# Mutating a minibinder against a Toxocara canis Tudor domain-containing protein

A site made of exposed strands, greasy side chains and acidic patches poses a mixed chemical problem. A binder must supply backbone hydrogen bonds and cover nonpolar surface while leaving charged groups with water or a partner. Here an 85-residue minibinder faces such a site on a Tudor domain-containing protein from Toxocara canis. All structures and binding effects below are computed, and none is measured in an experiment.

Target sequence: MFQLALPEGCHCEVLVCSIVDAGHFFVQQPAHPSYQSLSRLDCYMFAVYSISAGIPQLPKPCEPGLLCAAPANGGWFRAVTVACSEVEDEVLVQFVDYGGYSSILRSDLRQIRSDFMSLPFQAAECYLAHVQPVDGSSSWSSKATKIFQALTTGRVVDAFVVGHDIDDMMI

Starting binder sequence: MKKKRFLVHILKRDSKKGIESYIKGFFEDEEYVIVILEAKDLNDPDEDDFTIVLIYKKDKDDLPEFYKIKNGKVISNDKKDANIV

Computed backbone of the complex, before any changes:
């Protein structure tokens, strides 16, 4: 599996496609040549997975790092498993093309066909440099997140990468 | 395969308003959200960069307090200018 990286040390045009909270968000690269293929992938996935009854579900137990097809907003999208609850039979997934996290019943997830795996993952997970919640808070307020959303979404912006880290999740 | 997560500055360029800015600071307490932007006037290339401070009151949906700061001095504080960012 191939994730599109943001280029380090230069500006890159991005579109903020999902916001977790103030300073934690996902971006796409609309100028990257592979981005044009995303809408076609969405259409093919909808066509295949809308009649999902005969398509295999994820195995039980479900391991982290597995690429799958996940239902969202009336469509079907590529997602990777992040954490699996045996008790609730729910899977925390991250959407690899649009960003965001969602908890979805394992029985609603489907194994992904190999021909849907060729497109690089379109969404990159980002943190805003030099910001943190101020004393007495472990997370950002909904007001702060709304302000961040208003400042960053609805248009293409430039990202300048100042660093990265590596998550040990197998994909 | 390991997954990268990126630490970024977000730079906003508004050629219609002639301002380029990025979020330099983002803070909150119980009453306020405070945003600090570093900005450049695209229509005056000889002008040094300046700082914009926006102060939002959490219990209101009013325009934020707006401060344009250059060389350590407030040179504008008209709330109407908050729409330039």

Each design is made from the running best, initially this starting binder, and compared with it. Mutations always refer to the binder.

## p.Lys4Arg/p.Val8Gln/p.Val33Trp

In the binder's first strand, Lys4 touches target Gln3 and His164, and Val8 nestles among target Phe25, Cys126, Ala159 and Val161. Third-strand Val33 meets target Ala144 and Ile147. What happens if they become arginine, glutamine and tryptophan, respectively?

The design underperforms badly in silico and yields no reliable pose. A polar amide in a greasy pocket or a bulky ring against the target helix could be responsible, but the three effects cannot be separated.

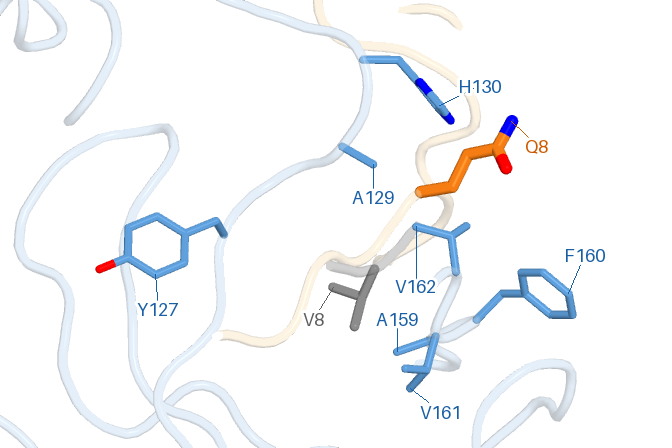
The p.Val8Gln site, with the old side chain gray, the new one orange and target residues, including Tyr127, Ala159 and Val161, blue. Dashes in these pictures mark polar contacts in a single prediction; only those that persist from model to model count as bonds in the text.

## p.Lys12Gly

Binder Lys12, in the first strand, holds its positive charge near that of target Arg155. How does removing the side chain affect the design?

Predicted binding is weaker. Gly12 makes no lasting target contact. Glycine's flexibility suits strands poorly, which may outweigh any relief from repulsion.

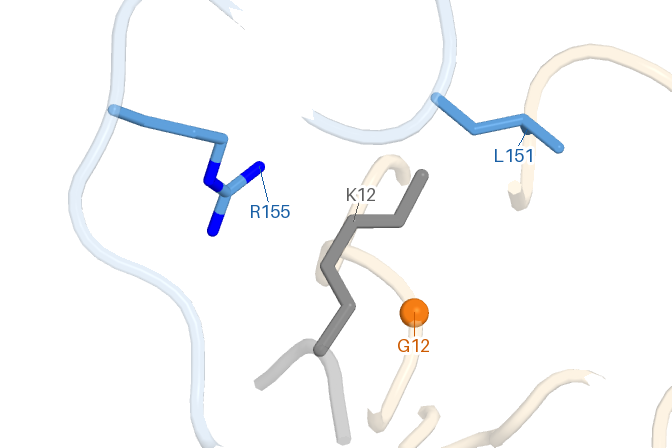
The p.Lys12Gly site beside target Leu151 and Arg155.

## p.Leu11Phe

Binder Leu11 rests against target His11 and Asp158 and pairs its backbone with the latter. What does an aromatic ring do at this first-strand position?

Predicted affinity rises, and this design becomes the running best. Phe11 keeps the backbone bond and the contact with target His11, and it reaches target Phe160, against which binder His9 no longer packs. A flat ring probably fits these two aromatic neighbours better than leucine does.

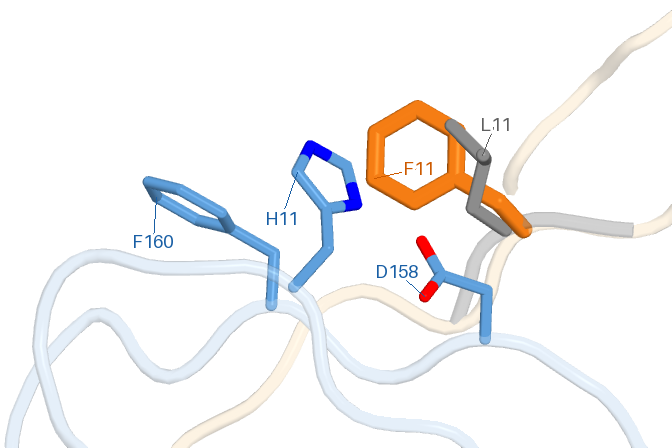
The p.Leu11Phe site with target His11, Asp158 and Phe160.

## p.Leu7Thr/p.Lys12Val/p.Phe26Val

Binder Leu7 lies against target Tyr127, Val162 and Gly163, while Lys12 now touches target Leu151. Second-strand Phe26 sits among target Ala22, Val131, Trp140, Ala144, Ile147 and Phe148. How do threonine at 7 and valines at 12 and 26, all good strand formers, compare?

The combination is predicted to be very damaging. Thr7 retains the backbone bonds, Val12 only grazes the target, and Val26 reaches just target Trp140. Emptying the hydrophobic pocket around position 26 is a plausible cause, though that mutation is not tested alone.

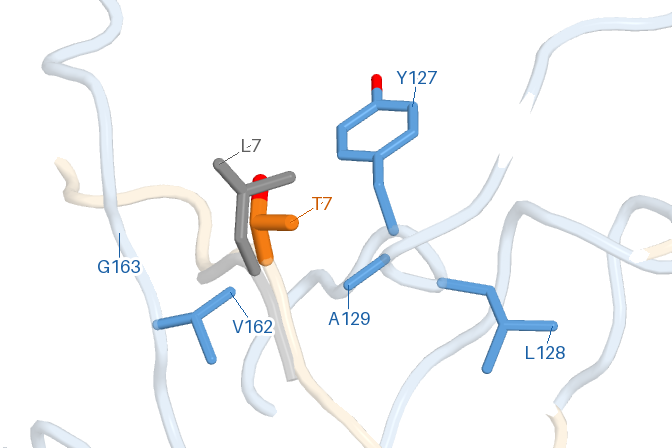
The p.Leu7Thr site with target Tyr127, Ala129, Val162 and Gly163.

## p.Lys4Tyr/p.Phe6Trp/p.Glu28Lys

Binder Lys4 contacts target Gln3 and His164, and Phe6 contacts target Ala5, Leu6, Ala124, Val161 and His164. Second-strand Glu28 leans on target Trp140 and hydrogen-bonds to target Ser141. What follows from tyrosine at 4, tryptophan at 6 and lysine at 28?

Predicted affinity falls steeply, and the binder cannot be placed with confidence. Lysine cannot accept hydrogen bonds as glutamate does, and the new rings may crowd the first strand, but the cause remains uncertain.

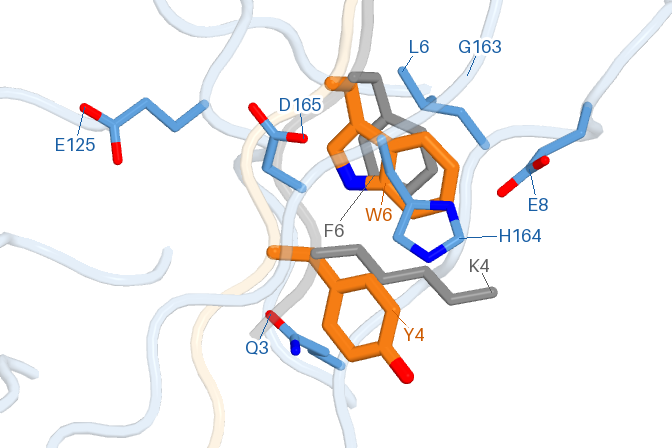
The p.Phe6Trp and p.Lys4Tyr sites near target Gln3, Leu6, Glu125 and His164.

## p.Phe27Arg

Binder Phe27, in the second strand, touches only target Val134. Can a charged arginine stand in for it?

The mutation is predicted to be tolerated, with about the same result, and is not carried forward. Arg27 still meets target Val134, and binder Arg13 gains a backbone hydrogen bond to target Arg155. Arginine's hydrocarbon stem may be enough for the modest packing here.

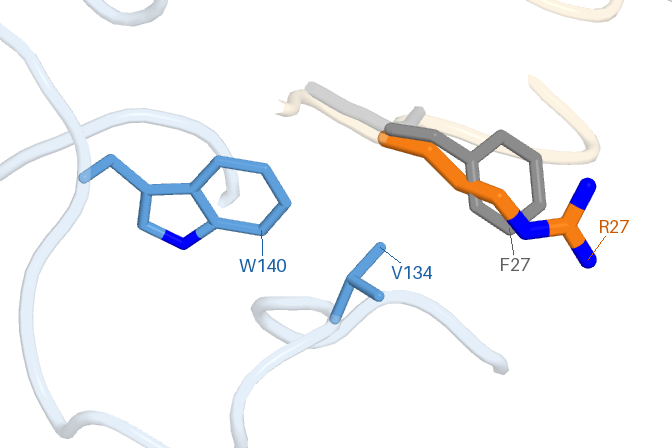
The p.Phe27Arg site with target Val134 and Trp140.

## p.Tyr56Met

From the binder's fourth strand, Tyr56 presses on Ile147 of the target helix. Does flexible, nonpolar methionine serve the same purpose?

Predicted binding is much weaker, with no trustworthy pose to inspect. The rigid ring may be needed to cover target Ile147 or to support the binder's own fold.

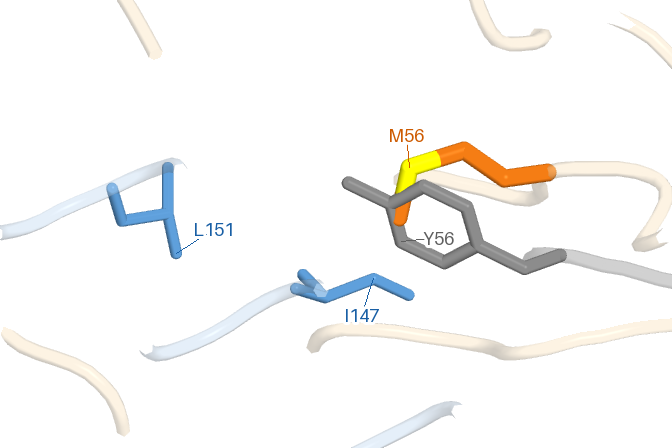
The p.Tyr56Met site near target Ile147 and Leu151.

## p.Val33Glu

Binder Val33 faces Ala144 and Ile147 on the same helix, near target Lys143. What does a negative charge do here?

This design is far inferior by the score, and no dependable pose emerges. Burying a carboxylate against nonpolar side chains probably costs more than any attraction to the lysine repays.

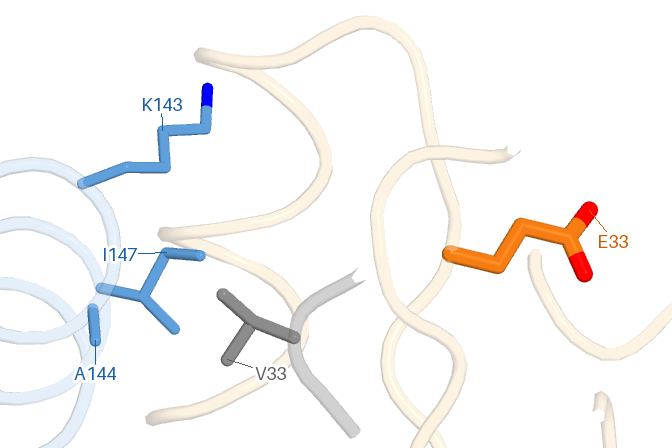
The p.Val33Glu variant laid onto the earlier design's pose, with target Lys143, Ala144 and Ile147.

## p.Lys4Ala/p.Arg5Tyr/p.Glu28Met

Binder Arg5 stretches along target Glu125, Tyr127 and Asp167 and forms a salt bridge with target Asp165. Lys4 touches target His164, and Glu28 bonds to target Ser141. How does the binder fare with alanine at 4, tyrosine at 5 and methionine at 28?

It underperforms by a wide margin in silico, and its placement is uncertain. Losing a positive charge beside the acidic patch and the hydrogen bonds to serine could both contribute.

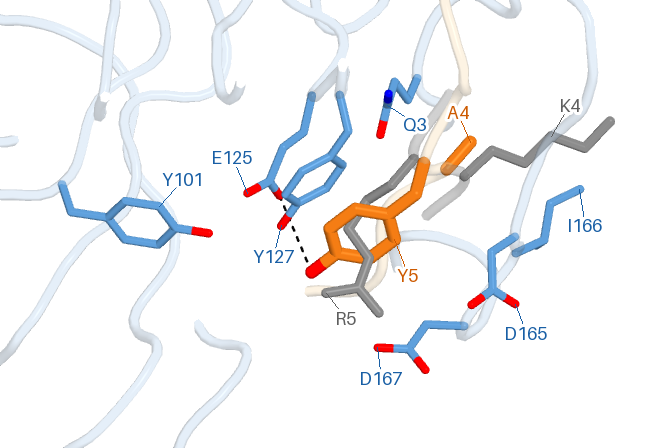
The p.Arg5Tyr and p.Lys4Ala sites with target Glu125, Tyr127, Asp165 and Asp167.

## p.Phe6Trp

Binder Phe6 sits between target Ala5, Leu6, Ala124, Val161 and His164. What does tryptophan do when it is the only mutation?

Predicted affinity falls. Trp6 keeps the same partners, but binder Arg5 trades its salt bridge with target Asp165 for one with Glu125. The wider, rigid ring may nudge the strand, although the contacts offer no clear explanation.

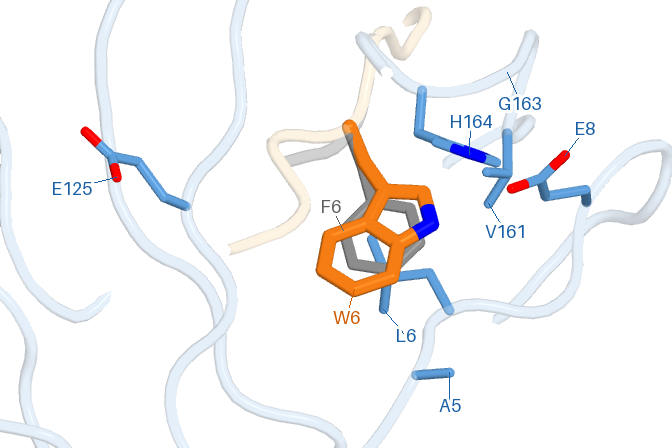
The p.Phe6Trp site among target Ala5, Leu6, Val161 and His164.

## p.Phe6Tyr/p.Leu7Met/p.Phe11Pro

Along the binder's first strand, Phe6 adjoins target Leu6 and Val161, Leu7 meets target Tyr127 and Val162, and Phe11 meets target His11 and Phe160. What comes of tyrosine, methionine and proline in their respective places?

Predicted binding is essentially unchanged, so the running best stays. Tyr6 hydrogen-bonds to the backbone of target Leu6, and Met7 reaches target Ala129. Pro11 shifts to target Val157 and Asp158 and, having no amide hydrogen, loses the backbone bond. Gains and losses may cancel.

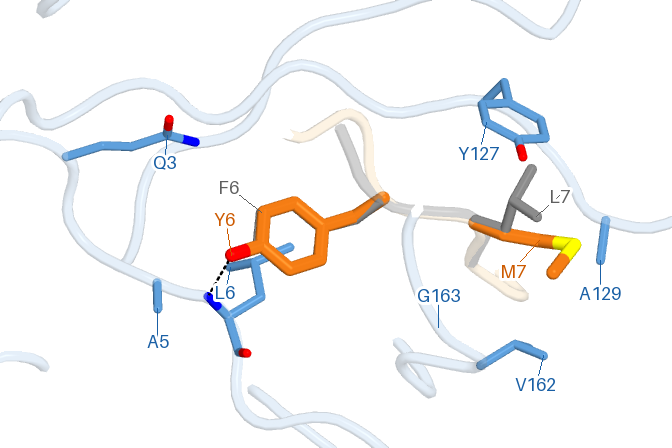
The p.Phe6Tyr and p.Leu7Met sites with target Leu6, Tyr127, Ala129 and Val162.

## p.Lys58Glu

Lys58, in a binder loop, only brushes target Ser141 and Lys143. Does reversing its charge matter?

The mutation is predicted to be severely damaging. Glu58 has no persistent target contact. Elsewhere, binder Lys12 loses its hydrogen bond to target Leu151, and Phe11 gains packing against target Asp158. These small shifts do not explain so large an effect.

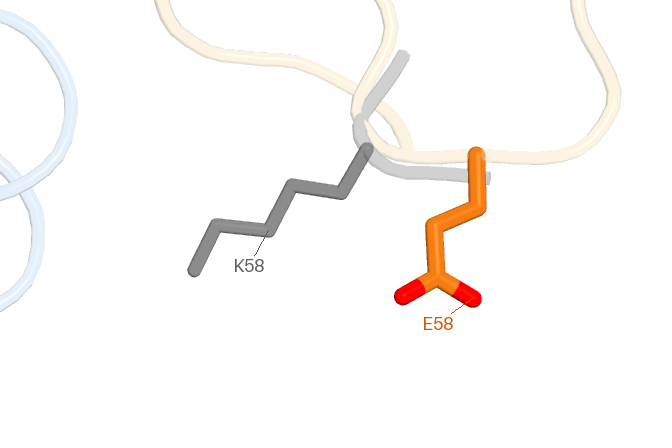
The p.Lys58Glu site, with the old binder laid onto the new pose and no target residue close enough to draw.

## p.Ile23Met

Binder Ile23, in the second strand, fits against target Leu128, Phe148 and Leu151. How does an unbranched side chain of similar size compare?

Predicted affinity drops sharply. Met23 touches the same residues, so contacts alone do not account for this. Isoleucine's branching may hold the strand and its packing more firmly.

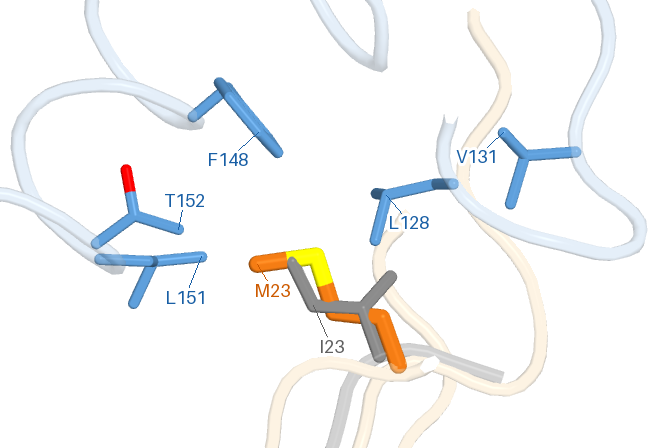
The p.Ile23Met site with target Leu128, Phe148 and Leu151.

## p.Phe6Arg

Binder Phe6 has mostly nonpolar neighbours, including target Leu6 and Val161, and its backbone pairs with target Glu125 and Tyr127. What happens when arginine replaces the ring?

The design outperforms the running best in silico and takes its place, with Phe11 retained. Arg6 lies along target Leu6, Cys126 and Val161, and its side chain now supplies the hydrogen bond to the backbone of target Glu125. Binder Lys3 exchanges a hydrogen bond to target Gln94 for bonds to Tyr101 and Tyr127. A slender stem with a polar tip may combine packing and hydrogen bonding especially well here.

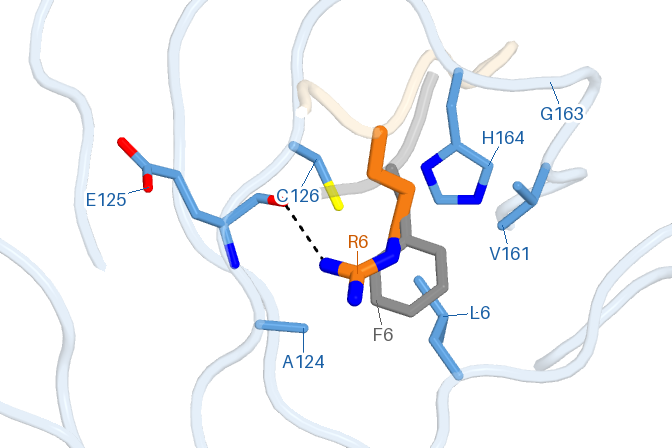
The p.Phe6Arg site with target Leu6, Glu125, Cys126 and Val161.

## p.His9Gln/p.Lys12Ile/p.Asp14Asn

In the binder's first strand, His9 touches target Val162 and pairs with the backbone of Phe160. Lys12 bonds to target Leu151 and lies against Val157 and Arg155, while binder Asp14 skims that arginine. What do glutamine, isoleucine and asparagine bring to these positions?

Together they are predicted to be advantageous, and all three join the running best. Gln9 preserves histidine's contacts, Ile12 rests on target Leu151 and Arg155, and Asn14 has no regular partner. Isoleucine may remove charge repulsion while supporting the strand as glycine cannot, but no single mutation can take the credit.

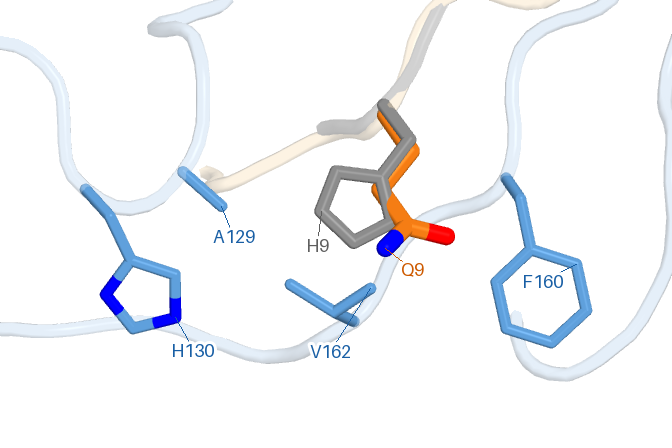
The p.His9Gln site with target Ala129, His130, Phe160 and Val162.

## p.Glu20Leu

Binder Glu20, in the second strand, sits near target Asp158, another negative charge. What is the effect of an uncharged leucine?

The design is about level by the score and is not kept. Leu20 makes no sustained target contact, while binder Phe27 regains its touch on target Val134. Water may already screen the two acids, leaving little repulsion to remove.

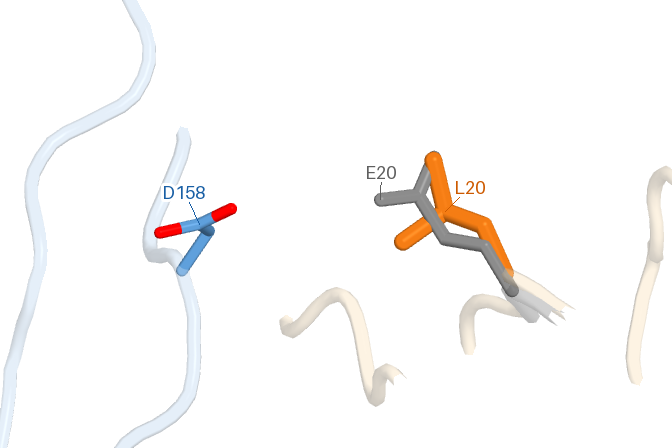
The p.Glu20Leu site near target Asp158.

## The final design and what this target wants

The overall best design carries p.Phe6Arg/p.His9Gln/p.Leu11Phe/p.Lys12Ile/p.Asp14Asn. It far outperforms the starting binder in silico, and its interface is predicted with confidence.

Final binder sequence: MKKKRRLVQIFIRNSKKGIESYIKGFFEDEEYVIVILEAKDLNDPDEDDFTIVLIYKKDKDDLPEFYKIKNGKVISNDKKDANIV

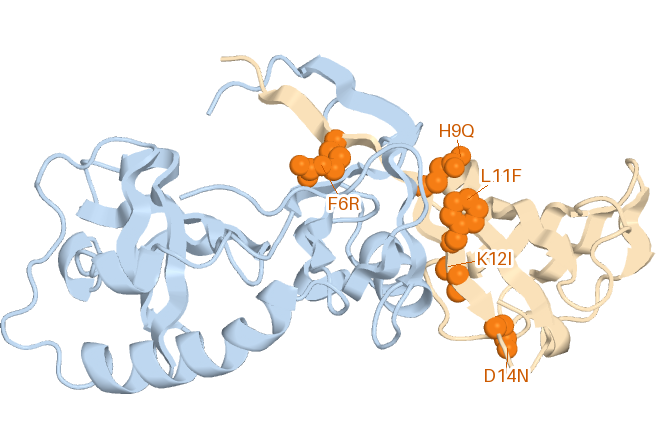
The whole final complex, with the target pale blue, the binder pale orange and the side chains that differ from the start as orange spheres.

The predictions favor a first strand whose backbone pairs with the target around Tyr127 and from Asp158 to Asp167. Its early side chains are basic: binder Lys3 and Arg5 form salt bridges with target Glu125 and Asp165, and Arg6 both packs and donates a hydrogen bond. Farther along, nonpolar Leu7, Val8 and Ile10 cover the target's strands, and aromatic Phe11 meets target His11 and Phe160. Uncharged Gln9, Ile12 and Asn14 are favored as a group.

Around the target helix, the predictions favor keeping the binder's branched Ile23 and Val33 and its aromatic Tyr56. Aromatic Phe26 and hydrogen-bonding Glu28 also appear valuable, although the evidence for them, as for Arg5 and Val8, comes from combined mutations. Binder positions 20 and 27 tolerate the changes tried.

The predictions disfavor tryptophan at binder position 6, glycine at 12, methionine at 23 or 56, and glutamate at 33 or 58. Positions 23 and 58 deserve particular care, since a mutation can be predicted to do great harm even when the contacts hardly change.